Mutating an antibody Fv against IQ motif containing GTPase activating protein 2

The binder covers a surface of helices and adjoining loops on IQ motif containing GTPase activating protein 2 from Boreoeutheria. Acidic and amide side chains are common here, alongside lysines and several hydrophobic residues.

Target sequence: MGCFKGVVAVGYINEAIDEGNPLKTLETLLLPTANISDVDPAHAQHYQDVLYHAKSQKLGDSESVSKVLWLDEIQQAVDEANVDEDRAKQYGLFNLGSICEKHLGFISLA

Starting Fv: VH: QVQLQQSGDDLVKPGASVKLSCKASGYSSKYGSMDWIKQRPGQGLEWIGRILLRTGRAYYNEIFKGKATLTVDISSSTAYIQLSSLSSEDSAVYFCARKSGEFQQMAYWGQGTSVTVSS VL: DIQMTQSPASLSASVGETVTITCRTSGDVSDFVAWYQQKQGKSPQLLVYNDDDLADGVPSRFSGSGSVTQYTLKISSLQPEDFGNYYCQHDFQSSATFGGGTKVEIK

Here is the predicted structure of the unmutated complex.
Amino acid sequence: MGCFKGVVAVGYINEAIDEGNPLKTLETLLLPTANISDVDPAHAQHYQDVLYHAKSQKLGDSESVSKVLWLDEIQQAVDEANVDEDRAKQYGLFNLGSICEKHLGFISLA
Amino acid sequence: QVQLQQSGDDLVKPGASVKLSCKASGYSSKYGSMDWIKQRPGQGLEWIGRILLRTGRAYYNEIFKGKATLTVDISSSTAYIQLSSLSSEDSAVYFCARKSGEFQQMAYWGQGTSVTVSS
Amino acid sequence: DIQMTQSPASLSASVGETVTITCRTSGDVSDFVAWYQQKQGKSPQLLVYNDDDLADGVPSRFSGSGSVTQYTLKISSLQPEDFGNYYCQHDFQSSATFGGGTKVEIK
């Protein structure tokens, strides 16, 4: 019997997280066999950051018996990143360029 | 080992609401998910939904939207299902179940909670 | 939502016989399929996950197979403790669905 495709996907995702390459991590999250919902390509760096942090916390957790993130844990990190991005949109952080232009204009007068 | 201990059986009146609990032991509740399953007497299993323990995000079977609400209290490692506007069709055993293992092994089931809706 | 159609709804068999239960999905579930056994009055117990992997402690007379939209549970050499209800389940894209169940009865 060949290896279950989900096992292979977990391996690829964890390897990409360790390598620290956001685009490679995104590519592995998008594998159909990874079974990860709601992956947004615009959030690649955020996914890498949250996944790396979650993995680091798990490795430092004395009660954890696993060195890898499981599919449910990967999904939770993706969801966390998506919620944080949605909150950023709600607070109008997408108008940061306009806010920055006002502040830069003020600084330039100095 | 993981154990799931569910709240005691309930007898409730039509139109009321009930909140059932499922307490996990043997795991940190900050990882993974919890599923809820309904089984009417003599009938099959119906998936109600899944809640992600770290985010509280819930995914629902469409037919249970508006009927069931899933929540979690991470500090007590307890997941909840609230059933609203109860009718005789809601009389059933409700199970919680949890995936475990890095490869989607779903091995842990609560003992079930029987809800009886009577006039 | 991806539907699961389980057949047969019931079957009768003698100890020592081999039986086969089938589930068909309305779409590709990428082998995220599990099989459960439920004895009357008890919680379901996992038999097979990820299509063909046996859960810990499950006898080797149980085997899962299939792909894409058709999945099968085979019980070789039925034993008295194998009579009961069996359910398939997909778990794909944060959605899950159980098949309608199969009652396996002693002949």

Every structure and outcome below comes from prediction, and none from measurement. Binder residues are marked HC (heavy chain) or LC (light chain) and numbered sequentially along each chain; unmarked residues belong to the target. Each variant is built on and compared with the template, the best design so far. The first template is the starting Fv, which has no reliable modelled placement on the target.

1. Mutating HC glutamine 105 to arginine is computed to be unfavorable. The mutation adds positive charge to CDR-H3, but neither design settles on the target, so no contacts explain the result.

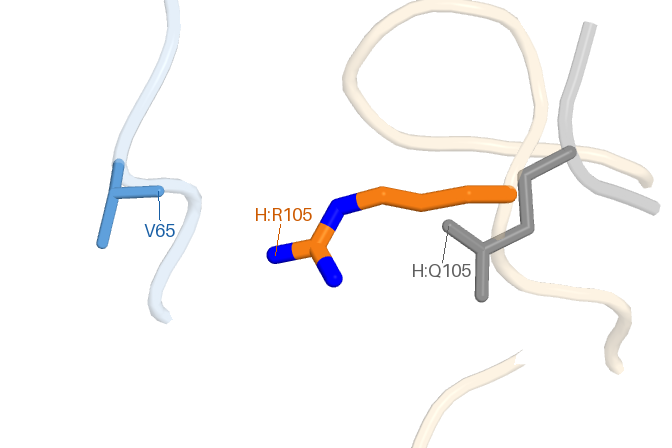
HC glutamine 105 to arginine near target Val65, with the old side chain in gray laid onto the new pose, the new one in orange and the target in blue. Only one of the repeated predictions is pictured each time, with dashes for its possible hydrogen bonds; some don't hold up in repeat predictions, and the text doesn't count them.

2. HC leucine 53 to methionine is expected to hurt. This CDR-H2 side chain stays hydrophobic and becomes more flexible, while the placement of the Fv remains uncertain.

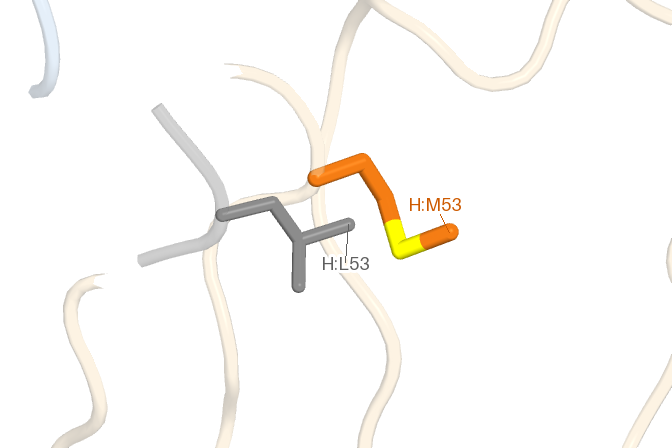
HC leucine 53 to methionine, with no target residue close enough to draw.

3. Together, HC threonine 55 to serine, HC tyrosine 59 to leucine and HC glycine 101 to alanine are computed to be unfavorable. Two CDR-H2 side chains shrink and CDR-H3 gains a methyl group. There is still no dependable interface, and the three effects cannot be separated.

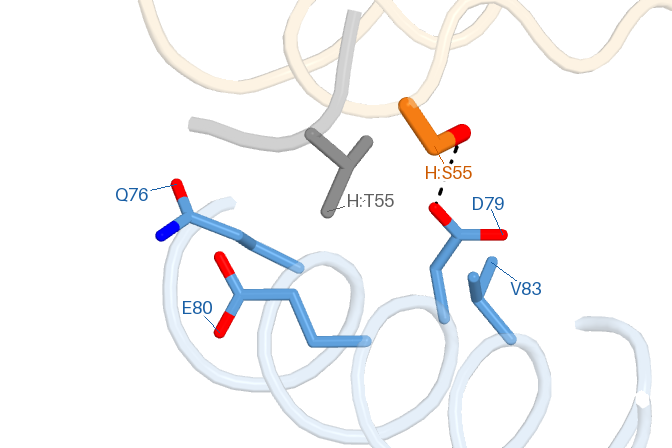
HC threonine 55 to serine, with target Gln76, Asp79, Glu80 and Val83.

4. A variant combining LC phenylalanine 32 to serine, LC phenylalanine 92 to serine and LC glutamine 93 to valine is expected to hurt. It strips an aromatic ring from each of CDR-L1 and CDR-L3 without yielding a credible pose. The starting Fv remains the template.

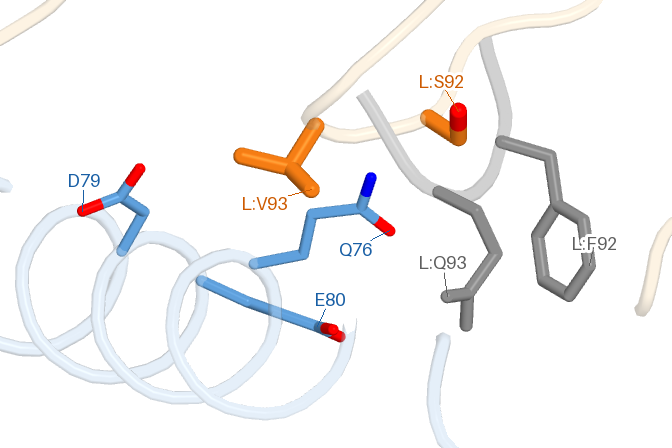
LC glutamine 93 to valine and LC phenylalanine 92 to serine, the old binder laid onto the new pose, with target Gln76, Asp79 and Glu80.

5. LC phenylalanine 92 to isoleucine is computed to be strongly favorable, and this variant becomes the template. The Fv now has a defined pose, with both chains on the target. LC Ile92 itself only grazes Asn35, so its own contact hardly explains the gain. The smaller, branched side chain may let CDR-L3 seat its neighbor, LC Gln93, against Leu71 and Asp72.

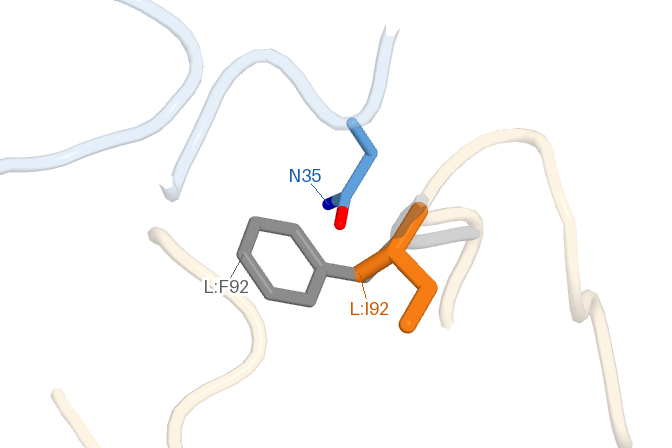
LC phenylalanine 92 to isoleucine, the old binder laid onto the new pose, with target Asn35.

6. Changing LC phenylalanine 32 to tyrosine is expected to hurt. Both rings rest on Gly6, Val7 and Leu71, a nonpolar patch that may accommodate the added hydroxyl poorly. Elsewhere, the HC Gly32 backbone gains a hydrogen bond to Gln76, but HC Tyr27 leaves Glu63, HC Tyr31 leaves Gln57, and HC Gly101 loses its backbone bond to Lys58.

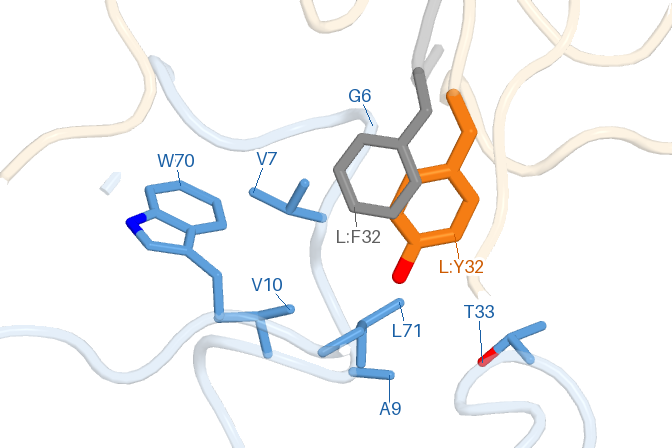
LC phenylalanine 32 to tyrosine, with target residues including Gly6, Val7 and Leu71.

7. HC serine 33 to aspartate, LC phenylalanine 32 to proline and LC isoleucine 92 to leucine are computed to be strongly unfavorable as a set. The defined pose disappears. In the template, HC Ser33 hydrogen-bonds to Asp72, which could repel an aspartate. Proline removes the ring covering the nonpolar patch, and leucine alters the branching beside Asn35. Any of these could contribute.

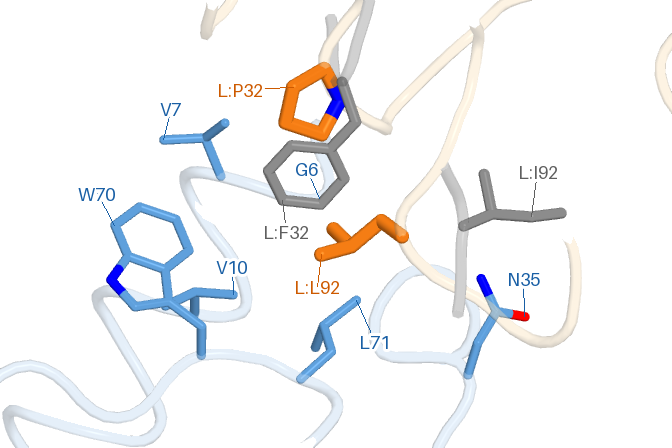
LC phenylalanine 32 to proline and LC isoleucine 92 to leucine, laid onto the earlier pose, with target residues including Val7, Asn35 and Leu71.

8. LC glutamine 93 to arginine is expected to hurt greatly. The glutamine lies against Leu71 and Asp72 and hydrogen-bonds to the Asp72 backbone, whereas with arginine the Fv has no reliable placement. The longer, charged side chain probably cannot reproduce that close fit, even with an acid nearby.

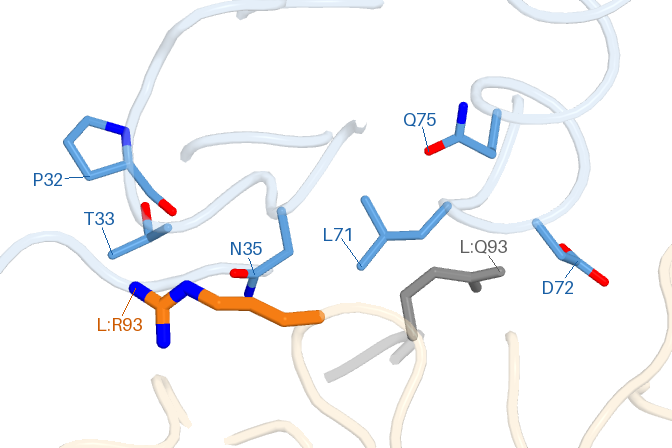
LC glutamine 93 to arginine, laid onto the earlier pose, with target residues including Leu71, Asp72 and Gln75.

9. HC leucine 53 to threonine is computed to be favorable and is carried into the template. The leucine's backbone hydrogen-bonds to Gln76, while the threonine only brushes that residue. The benefit seems to arise in neighboring CDR-H1, where HC Lys30 gains a salt bridge to Glu80 and HC Tyr31 moves from Gln57 onto Gln76 and Ala77. These gains apparently outweigh the loss of the HC Ser33 backbone bond to Asp72 and of HC Arg54 packing on Gln76.

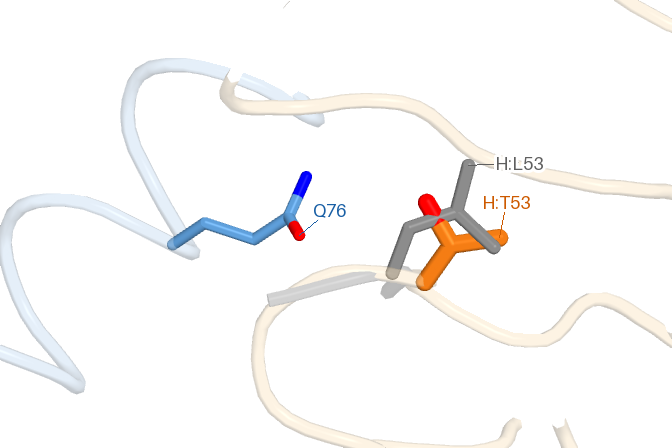
HC leucine 53 to threonine, with target Gln76.

10. HC glycine 101 to proline is computed to be neutral, so the template stays. Glycine's backbone hydrogen-bonds to Lys58 and Trp70, and proline keeps only the Lys58 bond. HC Ser33 and HC Leu52 also lose their packing on Asp72, and HC Gln104 its packing on Leu71. A stiffer CDR-H3 might offset these losses.

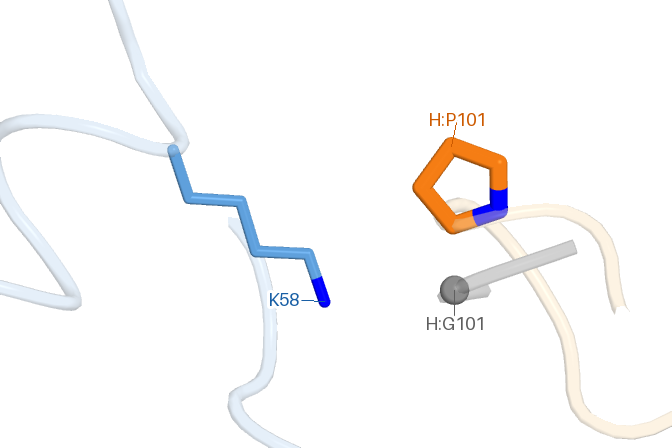
HC glycine 101 to proline, with target Lys58.

11. Little change is expected from HC glutamine 104 to asparagine, and it is not kept. The shorter amide still touches Trp70 but gives up both packing and a hydrogen bond with Leu71. A few other contacts lapse, including the HC Glu102 backbone bond to Trp70, suggesting some slack in this region.

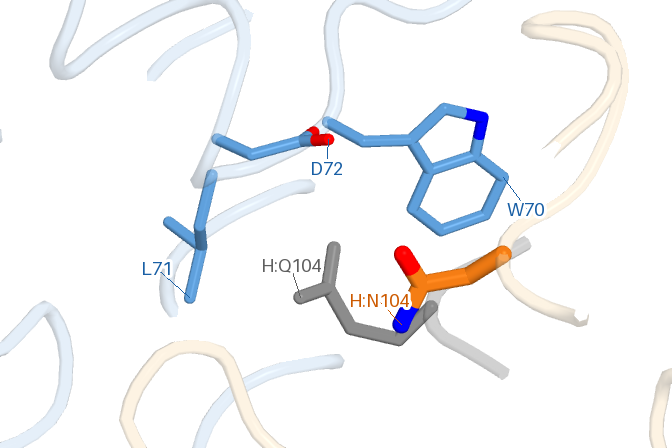
HC glutamine 104 to asparagine, with target Trp70, Leu71 and Asp72.

12. Mutating HC glutamate 102 to serine is computed to be strongly unfavorable. The glutamate leans on Val65 and bonds to Trp70 through its backbone; the serine variant has no stable pose. That bond lapses harmlessly in variant 11, so the side chain's length or charge is more likely what matters.

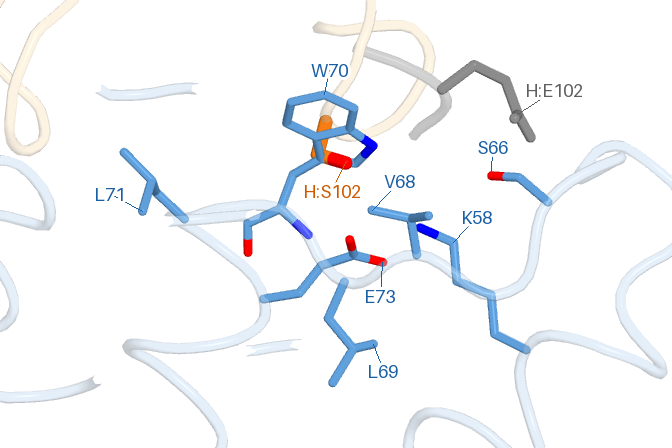
HC glutamate 102 to serine, laid onto the earlier pose, with target residues including Lys58, Ser66 and Trp70.

13. LC aspartate 53 to glutamate is expected to make no real difference, leaving the template unchanged. Neither acid makes lasting contact with the target from this CDR-L2 position, so an extra methylene has little to act on.

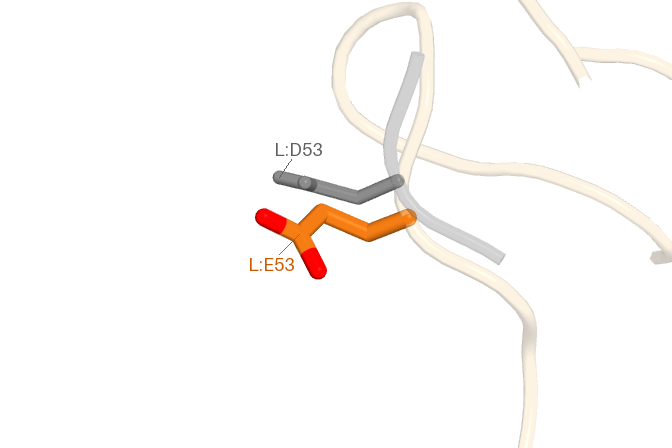
LC aspartate 53 to glutamate, with no target residue close enough to draw.

14. LC aspartate 31 to arginine is computed to be about neutral and is set aside. The aspartate touches Lys5 and hydrogen-bonds to the Val7 backbone, while the arginine holds no steady contact. The Fv shifts, bringing LC Ser30 and LC Ile92 onto Phe4 and pairing HC Lys99 with Asp72. These gains appear to balance the losses, which include heavy-chain contacts with Trp70, Leu71 and Asp72.

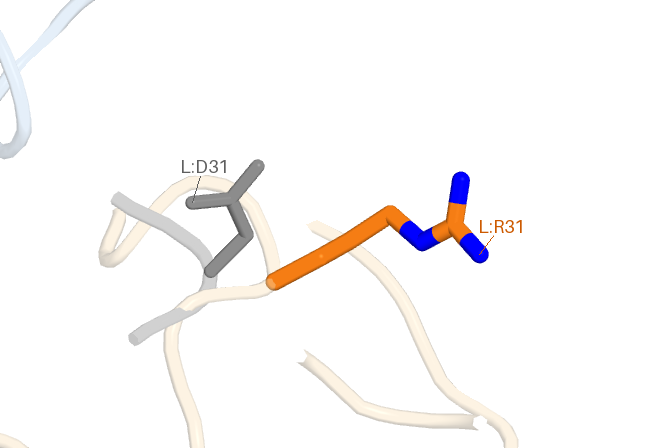
LC aspartate 31 to arginine, the old binder laid onto the new pose, with no target residue close enough to draw.

15. Combining HC glycine 101 to proline, HC glutamine 104 to asparagine and LC aspartate 91 to asparagine is expected to help, and all three enter the template. HC Pro101 now keeps both backbone bonds, to Lys58 and Trp70, while HC Asn104 again holds only Trp70. LC residue 91 has no persistent target contact in either form. HC Lys99 gains a salt bridge to Asp72 and LC Gln93 a hydrogen bond to Gln75, although a few contacts go, such as LC Asp31 on Lys5. Each HC mutation is neutral alone, so the gain may come from removing the LC charge or from the combination; no variant separates the two.

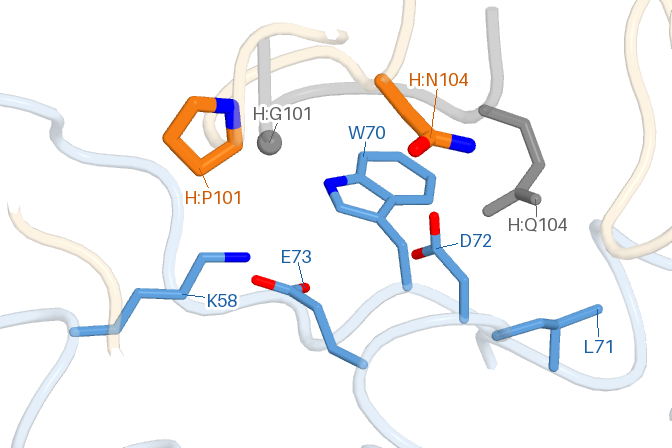
HC glycine 101 to proline and HC glutamine 104 to asparagine, with target residues including Lys58, Trp70 and Leu71.

16. HC tyrosine 31 to phenylalanine is computed to be unfavorable. The tyrosine lies against Ala54, Glu73, Gln76, Ala77 and Glu80, and hydrogen-bonds to Glu80. The phenylalanine sits instead on Gln57, Lys58 and Asp61, and the salt bridge from HC Lys30 to Glu80 breaks. Several contacts from before variant 9 return without making up the difference. The hydroxyl probably holds the ring in its preferred site.

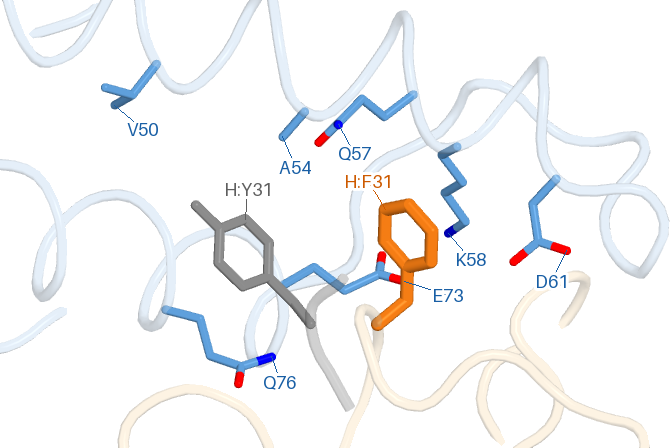
HC tyrosine 31 to phenylalanine, with target residues including Ala54, Gln57, Lys58 and Asp61.

17. HC serine 29 to lysine is expected to have little net effect and is not adopted. The serine only skims Asp61 and Glu73. The lysine forms a salt bridge with Glu73 but also approaches the positive Lys58, so attraction and repulsion may cancel. New contacts from HC Pro101 to Ser64 and LC Ser94 to Asn35 do not tip the balance.

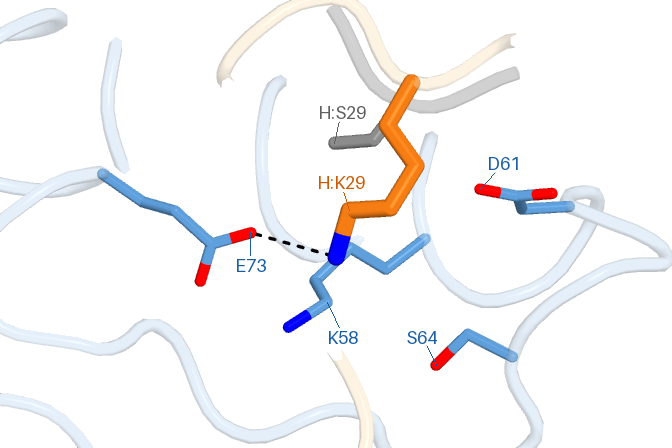
HC serine 29 to lysine, with target Lys58, Asp61, Ser64 and Glu73.

18. HC serine 29 to leucine, HC leucine 52 to serine and HC arginine 54 to glutamine are together expected to hurt greatly. The pose shifts, and HC Leu29 finds no steady partner. HC Leu52 spans Asp72, Gln75 and Gln76, whereas serine reaches only Gln76. HC Gln54 trades the arginine's salt bridge to Glu80 for a hydrogen bond to Gln57, and HC Lys30 also leaves Glu80. Losing both charge pairs is a plausible cause, though no single mutation can be blamed.

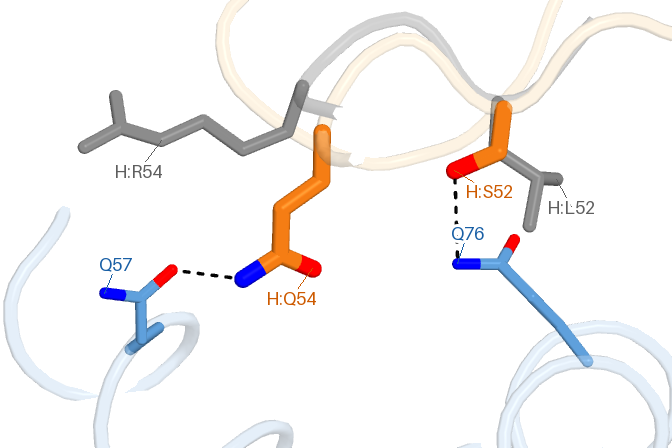
HC leucine 52 to serine and HC arginine 54 to glutamine, the old binder laid onto the new pose, with target Gln57 and Gln76.

The best design overall is variant 15, computed to be far more favorable than the start and modelled with a confident interface. It carries LC Asn91, LC Ile92, HC Thr53, HC Pro101 and HC Asn104.

Final Fv: VH: QVQLQQSGDDLVKPGASVKLSCKASGYSSKYGSMDWIKQRPGQGLEWIGRILTRTGRAYYNEIFKGKATLTVDISSSTAYIQLSSLSSEDSAVYFCARKSPEFNQMAYWGQGTSVTVSS VL: DIQMTQSPASLSASVGETVTITCRTSGDVSDFVAWYQQKQGKSPQLLVYNDDDLADGVPSRFSGSGSVTQYTLKISSLQPEDFGNYYCQHNIQSSATFGGGTKVEIK

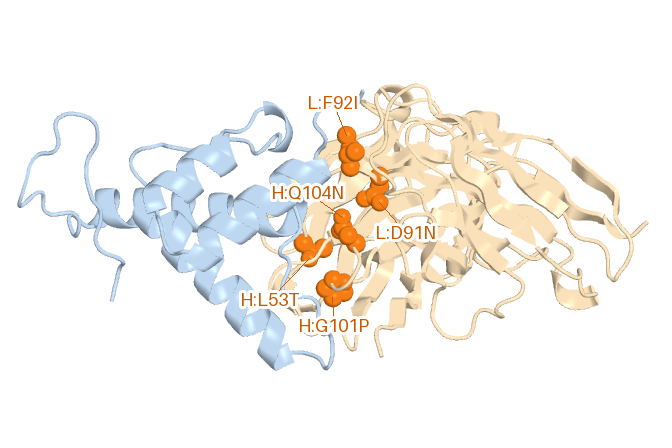
The whole final complex, with the target in pale blue, the binder in pale orange and the side chains that differ from the start as orange spheres.

The predictions favor a binder that meets this target's acids with well-placed positive charges: HC Lys30 and HC Arg54 at Glu80, HC Arg57 at Asp38 and Asp79, and HC Lys99 at Asp72. Along the helix from Asp72 to Glu80, they favor a hydroxyl-bearing ring at HC 31, supported by leucine packing at HC 52 and a threonine hydrogen bond from HC 55 to Asp79. CDR-H3 holds Lys58 and Trp70 through the backbone of HC Pro101, with glutamate preferred at HC 102 and either amide tolerated at HC 104. The light chain does best with phenylalanine at LC 32 over Val7 and a neutral glutamine at LC 93 beside Leu71 and Gln75. LC Ile92 and HC Thr53 hardly touch the target and appear to help by positioning their neighbors.

The predictions disfavor adding a hydroxyl at LC 32, removing the one at HC 31, cutting HC Glu102 back to serine, or placing arginine at LC 93. Extra positive charge is not expected to help by itself, as the lysine caught between Glu73 and Lys58 illustrates.